# Mutating a nanobody against Immunity protein 53

The target is Immunity protein 53 from Bradyrhizobium: MGYADADPPYKLQDVGDVLERLERWYAAQCNGDWEHTYGITIETLDNPGWNFKVELRDTYLSGRTFEEVAEPQSSDHRKFFHCRVKDDVFAGACPPDRLGEVISIFLRGAETRSAEQIEKLAR

The starting nanobody, numbered sequentially along its chain: QVQLVESGGRLVQTGGSLRLSCAASGDILKILATGWFRQAPGKEREFVAAISAFGGSTYYADSVAGRFTISRDNAKNTVALQMNSLKPEDTAIYYCAALVFRRGGSFDPYWGQGTQVTVSS

All structures and effects described here come from a structural model, and none has been verified by experiment.

## L29W and A50F

Would L29W with A50F disrupt binding to the target?

Prediction: Yes, binding weakens, so the starting design remains the parent sequence.

In CDR1, L29 only grazes the target, while tryptophan rests against target A27. In CDR2, F50 keeps alanine's contact with target A115 and adds Y3 and I118. However, binder K30 and S57 each lose a hydrogen bond, suggesting that the extra bulk unsettles its neighbours.

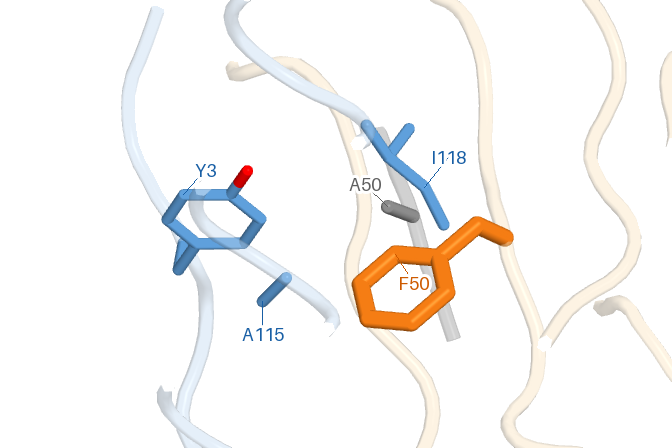
A50F beside target Y3, A115 and I118, with the old side chain gray, the new one orange and target residues blue. Dashes in these pictures mark polar contacts in a single prediction; some don't hold up in repeat predictions, and the text doesn't count them.

## F54L and L99D

Suppose we introduce F54L and L99D. What happens to binding?

Prediction: It decreases sharply, and both mutations are dropped.

F54 in CDR2 nestles among target R24, W25, L107, A110 and E111. L99 in CDR3 covers target Q117, I118 and L121. The mutant shrinks one greasy contact and puts a charge into the other. It cannot be placed reliably on the target, so neither mutation can be singled out.

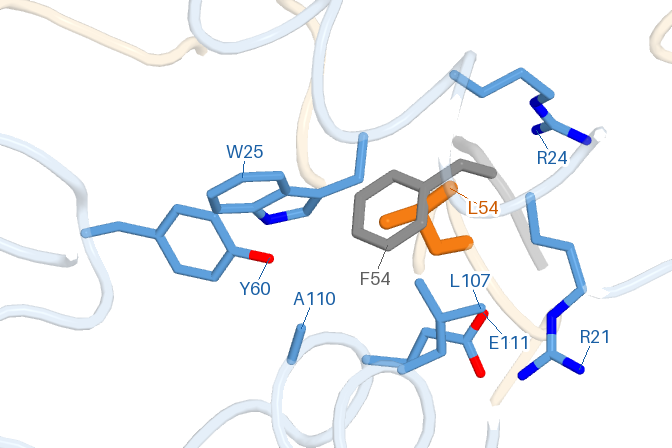
F54L near target R24, W25, L107 and E111.

## F54D and L99H

Is the F54D, L99H mutant a downgrade from the parent sequence?

Prediction: Yes, a large downgrade.

Aspartate replaces the ring lying against target W25 and L107, and polar histidine replaces the leucine against target I118 and L121. No dependable binding position emerges. Changing both hydrophobic contacts together may be too costly.

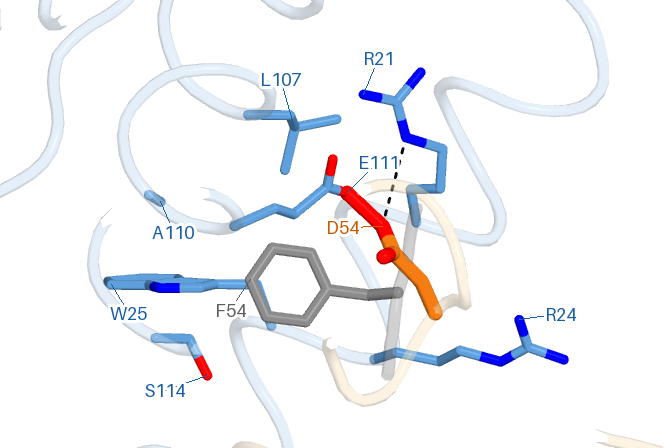
F54D near target R21, R24, W25 and L107.

## L29Q and F101M

How would we summarise the effect of L29Q with F101M?

Prediction: Enhanced binding, making this mutant the parent sequence.

The binder's new Q29 is as peripheral as the leucine was. In CDR3, M101 keeps phenylalanine's contacts with target Q29 and T59 but gives up N31, while binder N74 now reaches target R24. Flexible methionine may fit more easily, though the contacts do not clearly explain the gain.

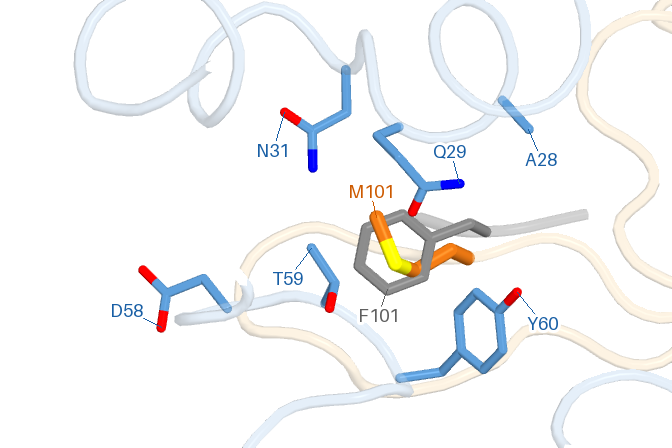
F101M near target Q29, N31, T59 and Y60.

## G55T and G105R

Are G55T and G105R likely to strengthen binding?

Prediction: No, they probably weaken it greatly.

G55 in CDR2 skims target R21 and E111, and G105 in CDR3 forms a backbone-to-backbone hydrogen bond with target D58. The model finds no convincing complex for the mutant. Glycine permits backbone shapes that other residues resist, so one of the loops may be strained.

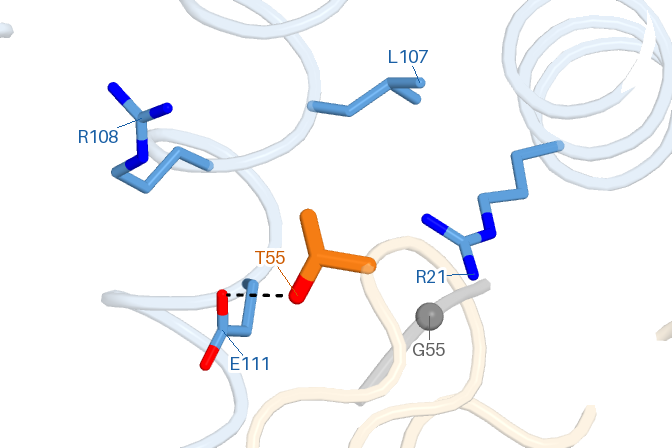
G55T near target R21, L107, R108 and E111.

## G55W and Y59K

Imagine the parent sequence with only G55W and Y59K changed. How would its affinity compare?

Prediction: Much lower affinity.

W55 spreads across target R21, S104, R108 and E111. In CDR2, K59 replaces tyrosine's hydrogen bond to target E119 with a salt bridge. Both look attractive, and the small contacts lost by binder S57 and N74 hardly explain so large a drop.

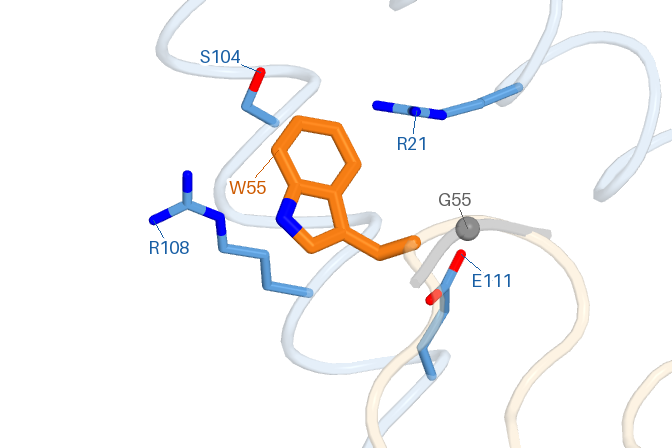
G55W beside target R21, S104, R108 and E111.

## S52K and P109T

Would S52K with P109T disrupt binding?

Prediction: Yes, severely.

S52 in CDR2 sits against target E111, and P109 in CDR3 against target L121. Lysine could complement the glutamate's charge, yet the mutant has no reliable docking position. Lysine may be too long here, or losing the rigid proline may loosen CDR3.

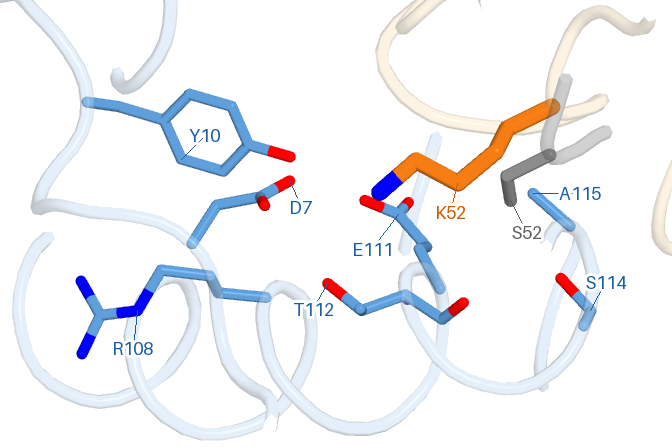
S52K near target R108, E111 and T112.

## S52E and S57Q

What happens to binding if we introduce S52E and S57Q?

Prediction: It falls steeply.

Both CDR2 serines touch target E111, and S57 hydrogen-bonds to it. The mutations lengthen both side chains and bring a negative charge toward that glutamate, and the model cannot settle on a complex. Since lysine at 52 also appears in a poor mutant, size may matter more than charge.

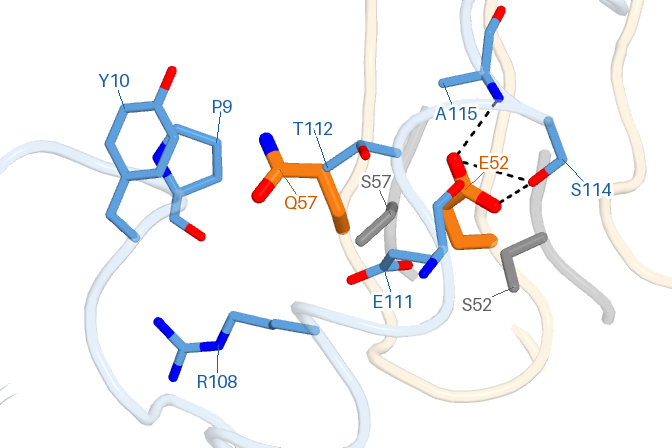
S52E and S57Q near target R108, E111 and A115.

## Q29L and A33I

Should the Q29L, A33I mutant count as a downgrade?

Prediction: No, an upgrade, and it becomes the parent sequence.

Binder position 29 returns to leucine, still at the fringe. In CDR1, I33 keeps alanine's contacts with target S114 and I118 and adds A115, while binder F54 regains a contact with target L107. Isoleucine plausibly fills space against the helix, although the reversion may contribute too.

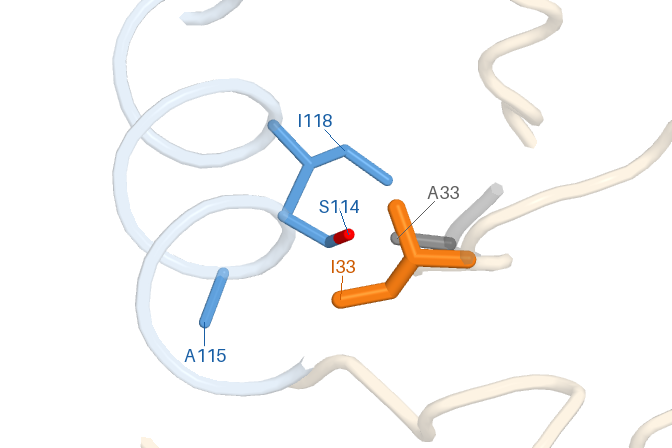
A33I beside target S114, A115 and I118.

## G55F and S57T

What is the consequence of G55F with S57T?

Prediction: Greatly reduced binding, so the parent sequence stays.

F55 keeps glycine's backbone hydrogen bond to target E111 and adds contacts with R21, L107 and R108. T57 retains only one of serine's two hydrogen bonds to E111. Binder L32, A53 and F54 also lose contacts, suggesting that this pair fits awkwardly in CDR2.

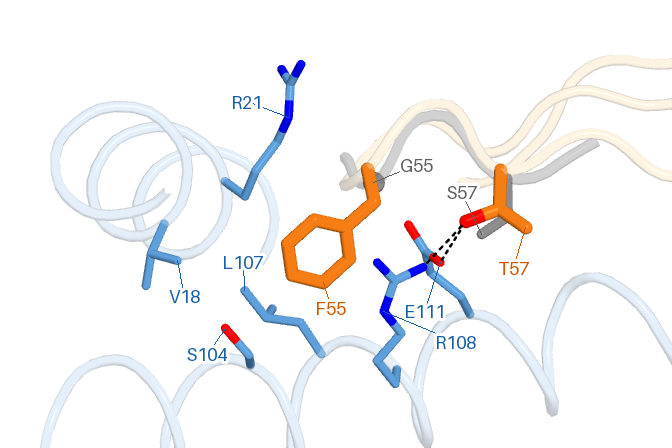
G55F and S57T near target R21, L107, R108 and E111.

## L29A and I31L

Are L29A and I31L likely to improve binding?

Prediction: No, they probably weaken it.

Both CDR1 positions only brush the target near A28, before and after mutation. Neighbouring binder L32 loses its contact with that alanine, so the effect may come indirectly through loop shape.

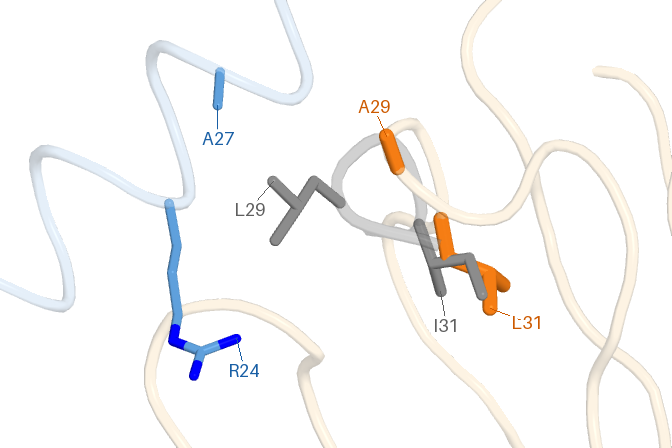
L29A and I31L near target R24 and A27.

## S52K and L99N

Picture a mutant differing only by S52K and L99N. How does its affinity compare?

Prediction: Far lower than that of the parent sequence.

Lysine replaces a serine that now hydrogen-bonds to target E111, and polar asparagine replaces the leucine against target Q117, I118 and L121. No trustworthy complex results. This fits a need for a small residue at 52, but L99N could share the blame.

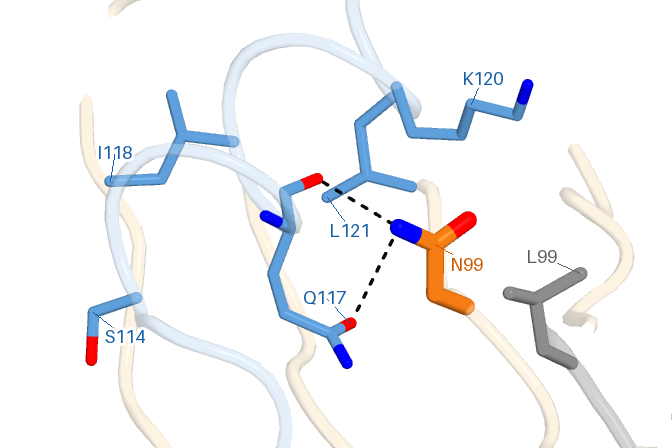
L99N near target Q117, I118 and L121.

## F54V and R103E

Would F54V with R103E disrupt binding?

Prediction: No, binding looks about the same, and the parent sequence is kept.

V54 touches only target R21 and W25, much less than the ring covered. In CDR3, E103 turns a salt bridge with target D33 into a meeting of like charges. Binder I31 gains a backbone hydrogen bond to target R24, but the contacts leave this tolerance largely unexplained.

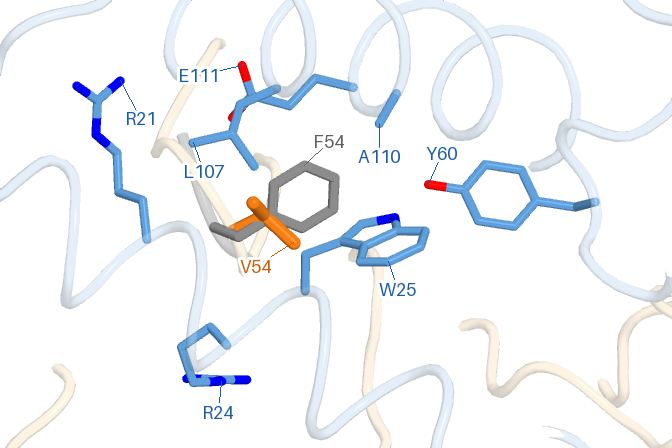
F54V near target R21, R24, W25 and L107.

## G55T and G105D

Suppose we make G55T and G105D. What happens to binding?

Prediction: It decreases substantially.

T55 touches target L107 and hydrogen-bonds to R21 and E111. D105 loses glycine's backbone bond to target D58 and merely grazes Y60. Binder L32, A53 and F54 lose contacts too, so the gains at 55 may come at the expense of the wider fit.

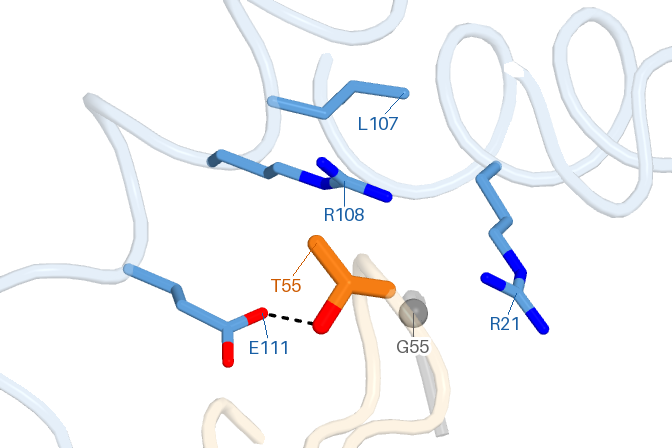
G55T beside target R21, L107, R108 and E111.

## G55V and G105D

Is the G55V, G105D mutant a downgrade?

Prediction: Yes, a downgrade, though milder than the threonine version.

V55 lies against target L107, R108 and E111. D105 again loses the bond to target D58, but forms salt bridges with R64 and R113. This mutant and the previous one differ only at 55, suggesting that nonpolar valine suits the patch better than similarly shaped threonine.

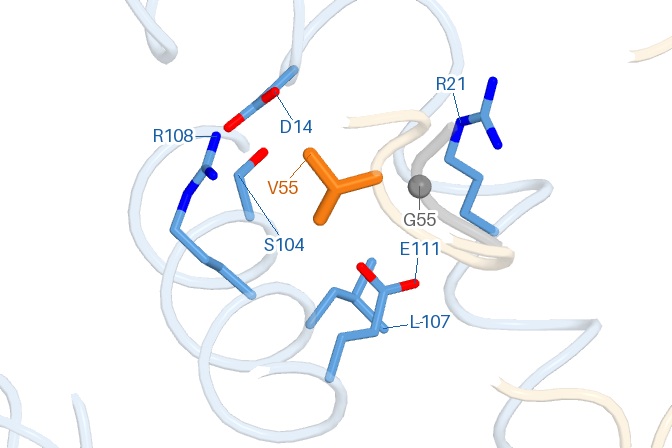
G55V beside target L107, R108 and E111.

## L99V and F107Y

How do L99V and F107Y affect binding?

Prediction: It is essentially unaltered, and neither mutation is kept.

Shorter V99 holds target Q117 and I118 but no longer reaches L121. In CDR3, Y107 gives up target Q117, touches T59, and hydrogen-bonds to target Q29 and the Y60 backbone. The polar gains may offset the lost packing.

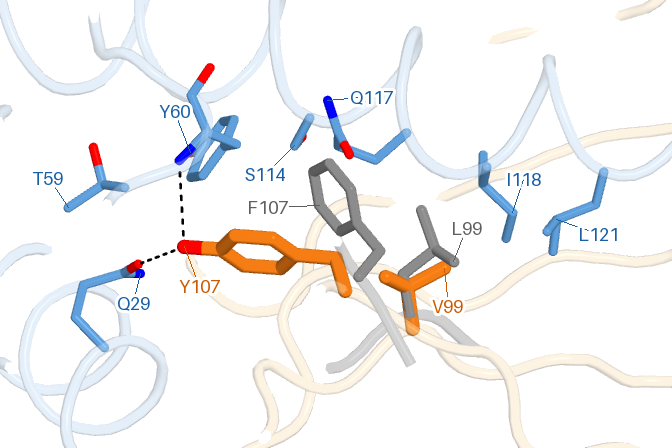
F107Y and L99V near target Q29, Y60, Q117 and I118.

## G55F and L99D

Are G55F and L99D likely to strengthen binding?

Prediction: Yes, likely, and this mutant becomes the parent sequence.

F55 trades glycine's backbone bond to target E111 for contacts with R21, S104, L107 and R108. D99 leaves leucine's contacts behind and hydrogen-bonds to target S114. The nanobody shifts on the target, bringing binder L29 against R24 and A28. Each mutation fared badly with a different partner, so the gain may depend on this new arrangement.

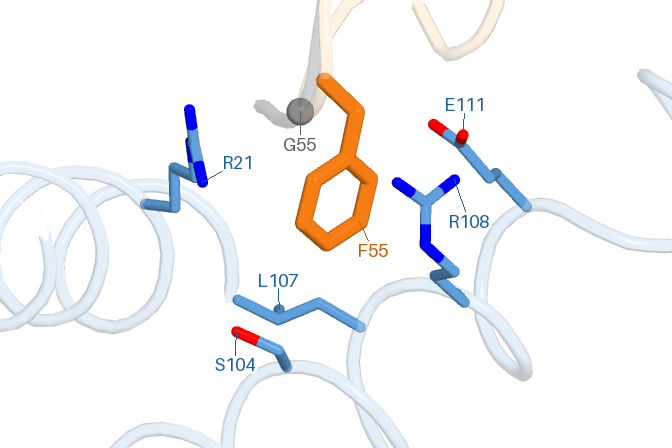
G55F beside target R21, S104, L107 and R108.

## The resulting design

The best design carries A33I, G55F, L99D and F101M. It has a confidently modelled interface and is predicted to bind far better than the start.

Its sequence: QVQLVESGGRLVQTGGSLRLSCAASGDILKILITGWFRQAPGKEREFVAAISAFFGSTYYADSVAGRFTISRDNAKNTVALQMNSLKPEDTAIYYCAADVMRRGGSFDPYWGQGTQVTVSS

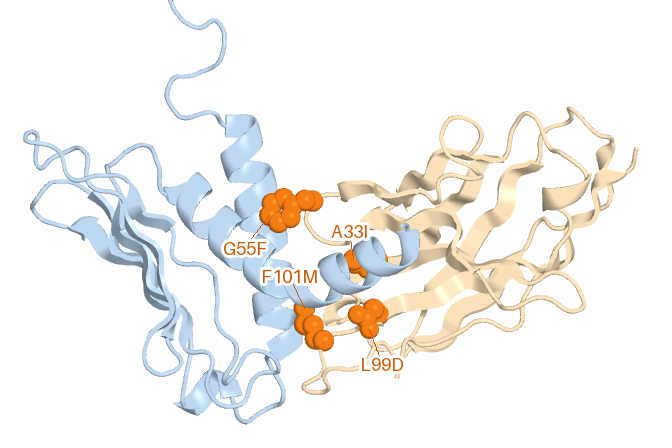
The final complex, with the target pale blue, the binder pale orange and side chains that differ from the start as orange spheres.

## What this target wants

The predictions favor hydrophobic coverage of two helical patches. Binder F54 and F55 cover the one around target R21, W25, L107 and R108, although valine is tolerated at 54 alongside R103E. Binder I33, A50, Y59 and F107, with framework F37 and F47, cover the stretch from target S114 to A122, centred on I118 and L121. Binder L32 and M101 add nonpolar contacts with target Y60.

Between the patches, the predictions favor small polar residues: serine at binder 52 for target E111 and, in the shifted arrangement, aspartate at 99 for target S114. Serine at 57 and glycine at 105 are worth keeping, since every mutant that replaces either fares worse.

They argue against long charged residues at 52, and against adding bulk at 55 or polarity at 99 without regard to the other mutations. Every mutation here comes in a pair, so these preferences are inferences, and extra contacts alone do not guarantee better predicted binding.